# Mutating a nanobody against a Gordonia DUF1330 protein

The starting design is a 112-residue nanobody set against a strand and nearby helices of its target, a DUF1330 domain-containing protein from Gordonia sp.

Target sequence: MELCCLIWATQGNAEGATEYEDEVLALLPDYGGEVVARAIGPGLDDMPHETQFLRLPDQQSLDAYLGDPRRLELNDQREELIERTIVYPVRVTGHR

Starting nanobody: EVQLVESGGGLVQAGGSLRLSCVASGIKRGRLDLAWYRQPPGNERDWVATIWGRYTNYADSVKGRFTVSRDNAKNTLYLQMNSLEPEDTATYYCWDHNNFIWGQGTLVTVSS

Predicted starting complex, target first:
Amino acid sequence: MELCCLIWATQGNAEGATEYEDEVLALLPDYGGEVVARAIGPGLDDMPHETQFLRLPDQQSLDAYLGDPRRLELNDQREELIERTIVYPVRVTGHR
Amino acid sequence: EVQLVESGGGLVQAGGSLRLSCVASGIKRGRLDLAWYRQPPGNERDWVATIWGRYTNYADSVKGRFTVSRDNAKNTLYLQMNSLEPEDTATYYCWDHNNFIWGQGTLVTVSS
């Protein structure tokens, strides 16, 4: 399954949010997942700070990744650094 | 603490309609960034619809028949289901994108 993940950082925390995302995305391979693409922008107005395209085997793998104790240990940091998250299924296609 | 409670499920004849509700409590920052999923009997949970900001996205299987909406004053997400088919039979779940929390689910049974 392929996912689009949109991430907004809390005000003034763009670097911290990126560092947090670095840590949690590093866990994806343990669940058979990968980062297909990751775009980091300025996060102006209503635009997300990060747009991530992820690939995981199935919904169970995603649920396990989101419930990983290593992610849960970072929940206080996430609460401080991440303003908003949106996740929805997509189809990632080639671009030639 | 965010909690999600779905309701509105039941038995309906094919071609009928139902409206599901998901009432959220403990929502911070005043935003309802929620999605609908469903789990057909004996199958994995499938995405149905997402609403955020002014945007709505739907699974192909429900597009044109289901409409997601929300009432921020009531902290409630809705799923209007029209032209129901037996293949829509499932437990329907509400999911919070921000806290990764599921509701308990509400059962929808569509008979032929």
């Amino acid at each position: 399954m392929e996912l689009c993940c949109l991430i907004w950082a809390t005000q003034g925390n763009a670097e911290g949010a990126t560092e947090y995302e670095d840590e949690v995305l590093a866990l994806l391979p343990d669940y058979g997942g990968e980062v297909v693409a990751r775009a980091i922008g300025p996060g102006l107005d209503d635009m997300p700070h990060e747009t991530q395209f992820l690939r995981l085997p199935d919904q169970q793998s995603l649920d396990a990744y989101l419930g990983d104790p290593r992610r849960l240990e970072l929940n206080d940091q996430r609460e401080e650094l991440i303003e908003r998250t949106i996740v929805y299924p997509v189809r990632v296609t080639g671009h030639r | 603490e965010v909690q999600l409670v779905e309701s509105g499920g039941g038995l309906v004849q094919a071609g009928g309609s139902l409206r599901l509700s998901c009432v959220a409590s403990g929502i911070k920052r005043g935003r309802l960034d929620l999605a609908w999923y469903r789990q057909p009997p004996g199958n994995e949970r499938d995405w149905v619809a997402t609403i955020w900001g002014r945007y709505t996205n739907y699974a192909d299987s429900v597009k044109g028949r289901f409409t997601v909406s929300r009432d921020n004053a009531k902290n409630t997400l809705y799923l209007q289901m029209n032209s129901l088919e037996p293949e829509d039979t499932a437990t329907y779940y509400c999911w919070d994108h921000n806290n990764f929390i599921w509701g308990q689910g509400t059962l929808v049974t569509v008979s032929s």

All structures and binding changes here are computational predictions, not experimental observations. Numbering is sequential along each chain, without an antibody scheme.

In CDR1, K28 pairs with target E79, R29 and R31 with target E83, and D33 with target R84. CDR2 rests W52 against target L6, W8 and I86. In CDR3, H97 and N98 hydrogen-bond to the target's backbone, while W95 covers target V87 and F100 meets target L66 and R78.

Each trial is compared with the parent sequence, the best design so far, which is replaced only when a variant ranks higher.

## Trial 1: T to I at position 50

This CDR2 mutation leaves the ranking about the same. Threonine only grazes target V87 and Y88, whereas the greasier isoleucine settles against Y88, to no evident benefit.

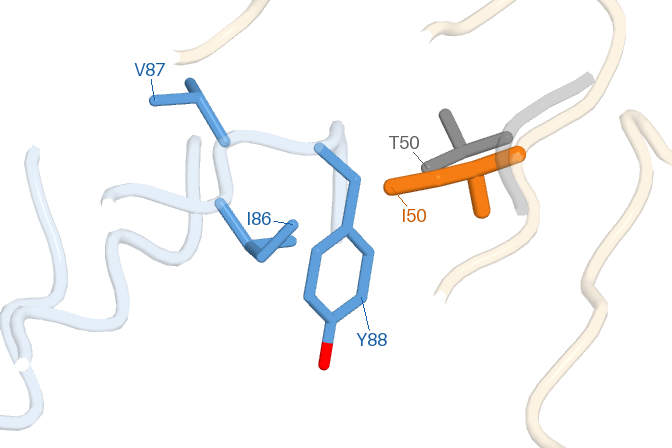
T to I at position 50, with the old side chain gray, the new one orange, and target I86, V87 and Y88 blue. Only one of the repeated predictions is pictured each time, with dashes for its possible hydrogen bonds; the discussion ignores those that don't recur across predictions.

## Trial 2: L to M at position 34, H to T at position 97

The pair ranks higher and becomes the parent sequence. Position 34 in CDR1 has no stable target contact before or after. In CDR3, H97 lies against target I86 and V87 and bonds to the latter's backbone; the smaller T97 bonds to the backbone of target T85 instead.

Binder W95 gains contact with target L66, F100 with target T85, and E44 with the backbone of target Q59. CDR3 may be seated better, though neither mutation can be credited alone.

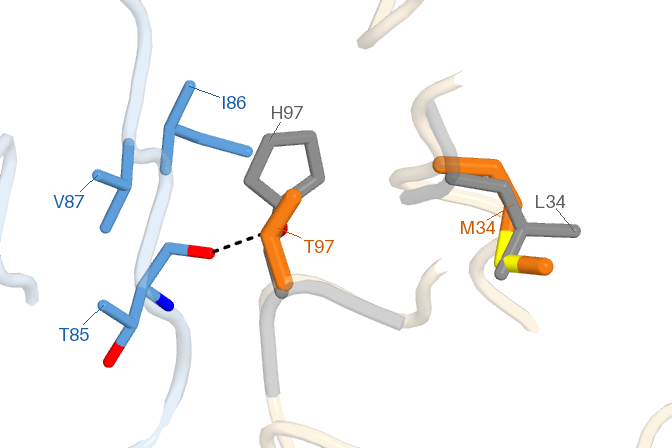
H to T at position 97 and L to M at position 34, with target T85, I86 and V87.

## Trial 3: T to R at position 56

Predicted binding is essentially unchanged. Neither residue at this CDR2 site steadily engages the target, so the new charge has no partner there.

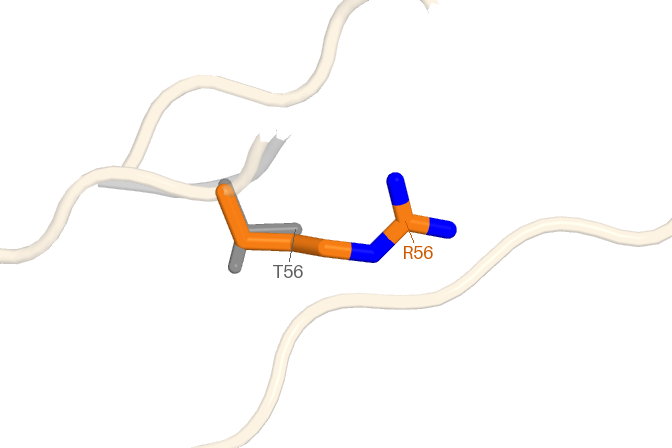
T to R at position 56, with no target residue near enough to draw.

## Trial 4: R to Y at position 29

The modelled interface deteriorates sharply. Arginine forms a salt bridge with target E83 and a hydrogen bond to the backbone of target E79. Neutral tyrosine keeps neither and only brushes E83, which probably explains the cost in this parent sequence.

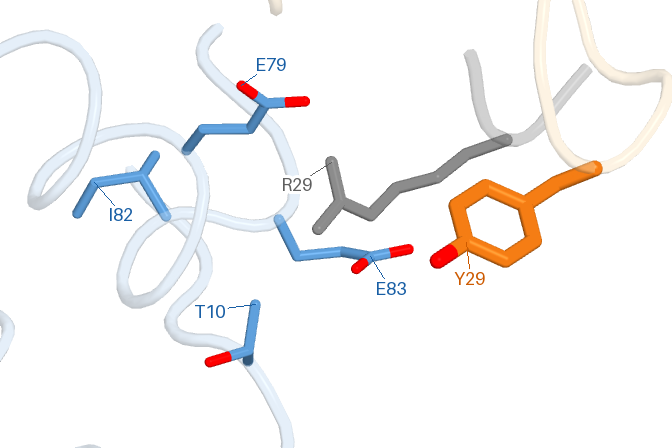
R to Y at position 29, near target E79 and E83.

## Trial 5: N to L at position 57

Leucine is predicted to strengthen binding and is carried forward. In the parent sequence, this CDR2 asparagine hardly reaches target Y88; leucine lies against the ring, plausibly a better nonpolar match. Binder R31 gains a bond to the backbone of target E83, while E44 loses its bond to target Q59 and W52 leaves target W8.

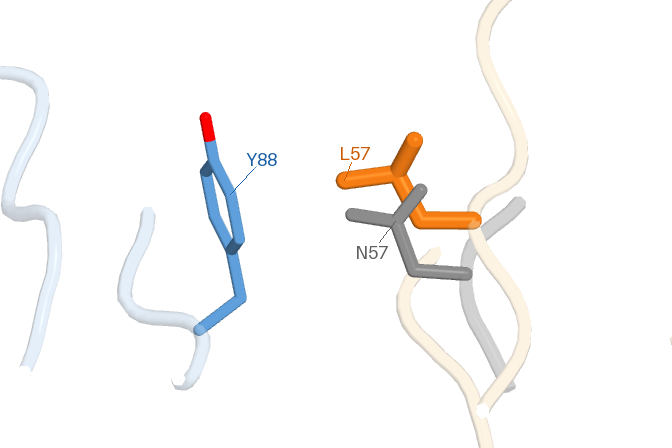
N to L at position 57, beside target Y88.

## Trial 6: G to D at position 53, N to S at position 99

The modelled interface improves, and both mutations join the parent sequence. Where glycine offers almost no contact, D53 in CDR2 forms a salt bridge with target R84, joining binder D33 around that positive charge. Position 99 in CDR3 only skims target R78 either way.

Binder R45 regains a salt bridge with target D63, W52 replaces W47 against target Y88, and R31 loses its backbone bond. The D53 bridge is a likely contributor, but this trial does not isolate it.

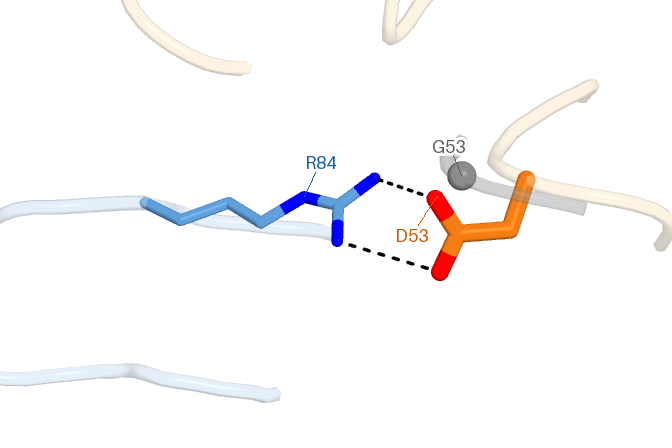
G to D at position 53, beside target R84.

## Trial 7: W to M at position 52, T to L at position 97

This variant ranks far lower. Methionine retains tryptophan's contact with target I86 but not Y88. Leucine also touches I86, giving up threonine's bond to target T85, and binder W95 loses target V87. Either the missing aromatic surface or the bulkier, nonpolar CDR3 residue could be responsible.

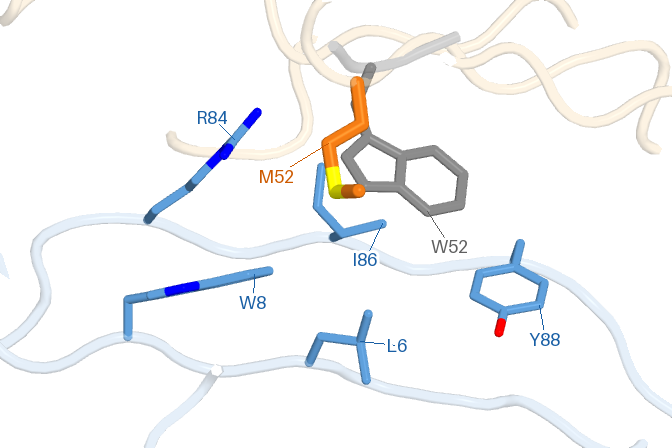
W to M at position 52, near target I86 and Y88.

## Trial 8: N to L at position 98

The ranking holds about level. Leucine keeps the main-chain bond to target R78 and trades a bond to target T85 for packing against target R84. Other contacts shift both ways: binder T50 gains a bond to target V87, for example, while F100 leaves target T85. Gains and losses may cancel.

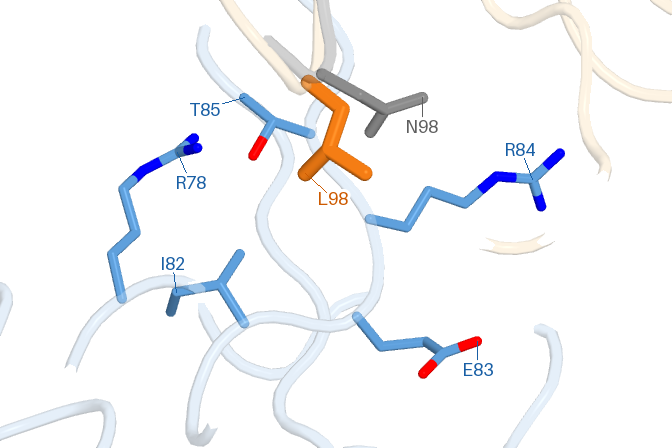
N to L at position 98, with target R78, R84 and T85.

## Trial 9: R to Y at position 29, T to S at position 97

Together these make little difference to predicted binding. Serine preserves the bond to target T85. Tyrosine lacks arginine's salt bridge but now rests against target E83, and binder K28 loses its bridge to target E79. The contrast with trial 4 suggests that tyrosine's cost depends on the surrounding sequence.

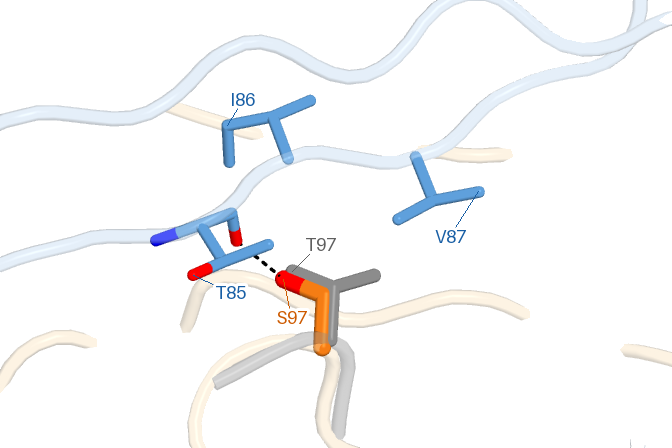
T to S at position 97, with target T85, I86 and V87.

## Trial 10: R to P at position 29

Proline ranks roughly alongside the parent sequence. Position 29 loses all stable target contact, but binder K28 switches its salt bridge from target E79 to E83, and binder R31 bonds to that residue's backbone. These neighbours may compensate for the arginine.

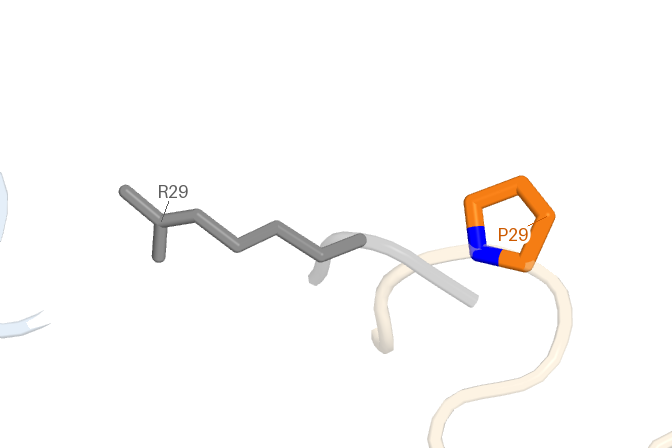
R to P at position 29, with the old binder overlaid on the new pose and no target residue near enough to draw.

## Trial 11: L to F at position 57, T to S at position 97

The combination is predicted to weaken binding. Phenylalanine still meets target Y88, and serine bonds to the backbone of target V87 as well as T85. Binder W52, however, shifts from target Y88 to L6 and W8. Since serine is tolerated in trial 9, the larger ring is the likelier cause.

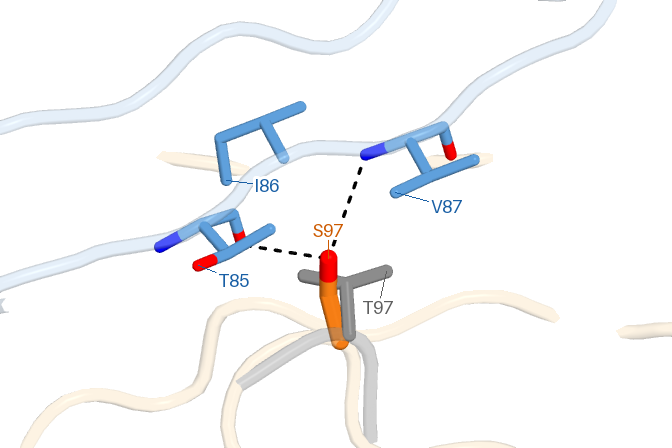
T to S at position 97, beside target T85, I86 and V87.

## Trial 12: D to E at position 33

Lengthening this CDR1 side chain makes the design rank lower. Both acids bridge to target R84 and lie against target R84 and I86, so the contacts do not explain the drop.

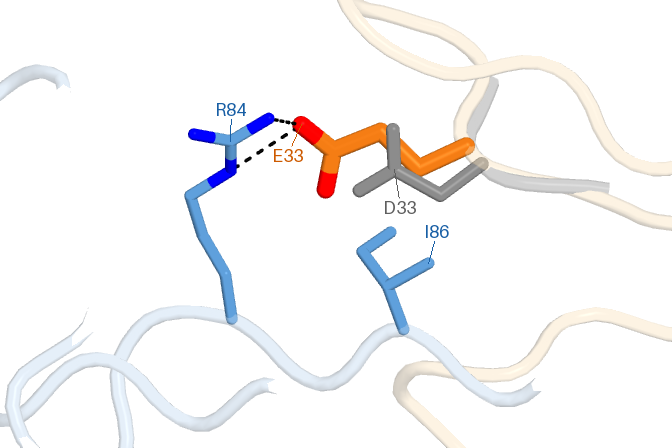
D to E at position 33, with target R84 and I86.

## Trial 13: W to E at position 52, D to A at position 53

Binding is predicted to weaken greatly. Alanine gives up the salt bridge to target R84, and E52 takes it over, still touching target I86 but losing Y88. Although binder W47 moves onto that tyrosine, a relocated charge apparently cannot replace the tryptophan and aspartate together.

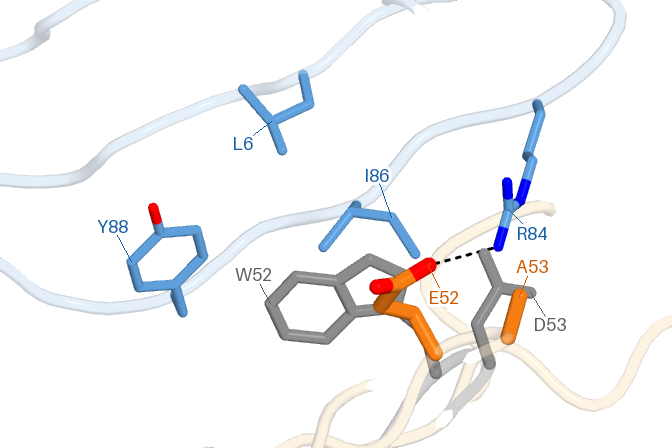
W to E at position 52 and D to A at position 53, with target R84, I86 and Y88.

## Trial 14: R to K at position 29, N to E at position 98

Here the modelled interface deteriorates. Lysine maintains the bridge to target E83. Glutamate exchanges the bond to target T85 for packing on target R84, as leucine does harmlessly in trial 8. Its negative charge may be unwelcome, though lysine could also contribute.

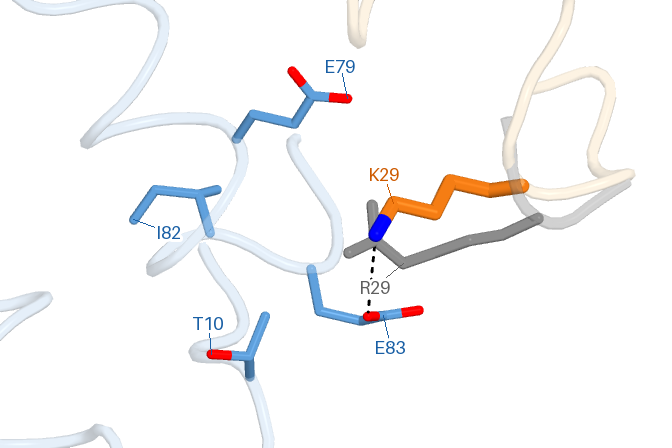
R to K at position 29, near target E79 and E83.

## Trial 15: D to E at position 33, D to Y at position 53

The double mutant ranks lower. E33 keeps its bridge to target R84 but loses target I86, while Y53 abandons R84 for target D46. Because E33 is unfavorable alone, tyrosine's share is uncertain.

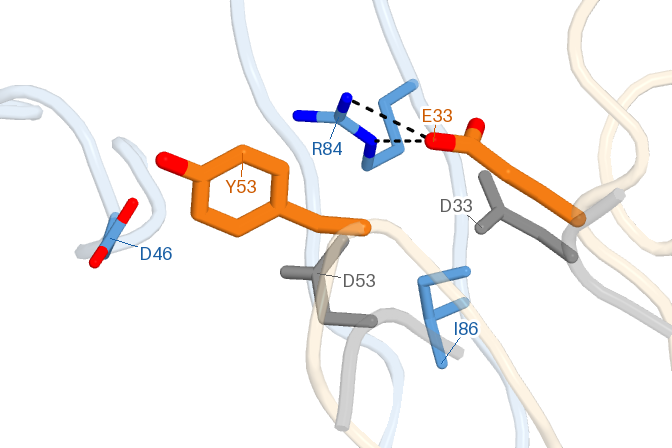
D to E at position 33 and D to Y at position 53, with target D46, R84 and I86.

## Trial 16: D to T at position 53, T to A at position 97

Weaker binding is predicted for this pair. Uncharged T53 loses the bridge to target R84, and A97, lacking a hydroxyl, loses the bond to target T85. Binder W52 also cedes target Y88 to binder W47. Any of these losses could matter.

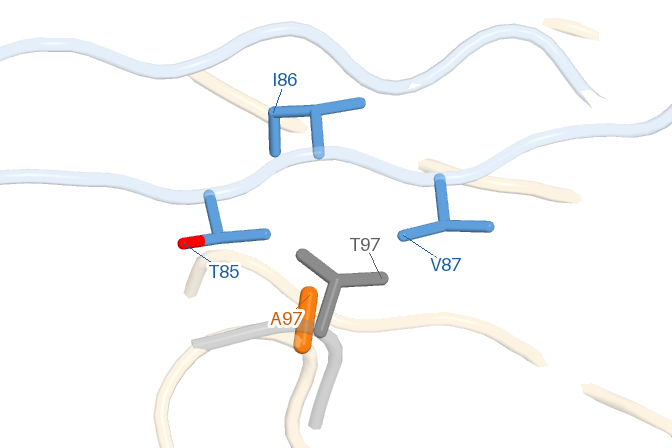
T to A at position 97, with target T85, I86 and V87.

## Trial 17: L to I at position 57

The design ranks about the same, so leucine stays. Both isomers lie against target Y88, suggesting that either branching pattern fits.

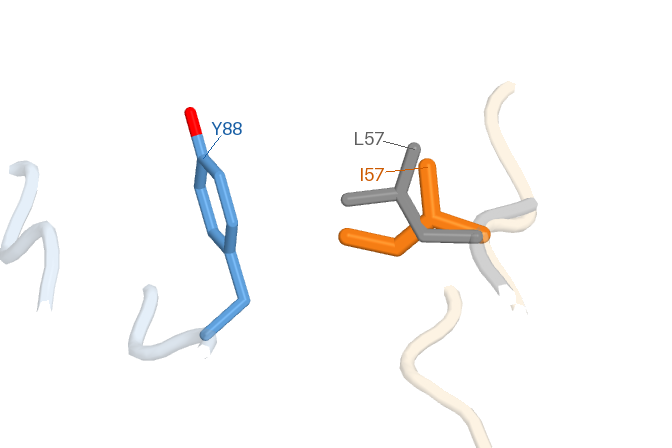
L to I at position 57, beside target Y88.

## The resulting design

The best design is the one from trial 6, which ranks far higher than the start and carries M34, D53, L57, T97 and S99. Its interface is predicted with confidence, though real binding is untested.

Final nanobody: EVQLVESGGGLVQAGGSLRLSCVASGIKRGRLDMAWYRQPPGNERDWVATIWDRYTLYADSVKGRFTVSRDNAKNTLYLQMNSLEPEDTATYYCWDTNSFIWGQGTLVTVSS

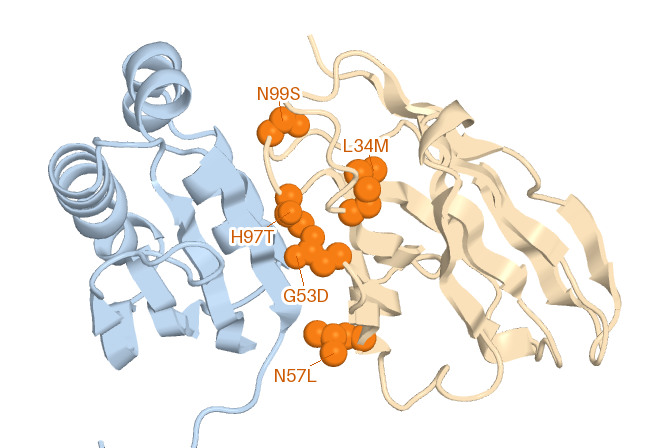
The final complex, with the target pale blue, the binder pale orange and side chains that differ from the start as orange spheres.

## What this target wants from a binder

The predictions favor a binder that follows the chemistry of the target strand from E83 to P89. Around target R84, they favor short acidic side chains at binder positions 33 and 53. Over target I86 and Y88, they favor tryptophan at 52 and leucine or isoleucine at 57. A small hydroxyl-bearing residue at 97 suits the backbone of target T85. The evidence for positions 52, 53 and 97 comes only from paired mutations.

Basic CDR1 residues face target E79 and E83, although the need for binder R29 depends on context. Binder W47, W95 and F100 supply further packing but are never varied.

The predictions disfavor glutamate at 33. They also disfavor the combinations that remove W52 or D53, or that place phenylalanine at 57, a nonpolar residue at 97 or glutamate at 98.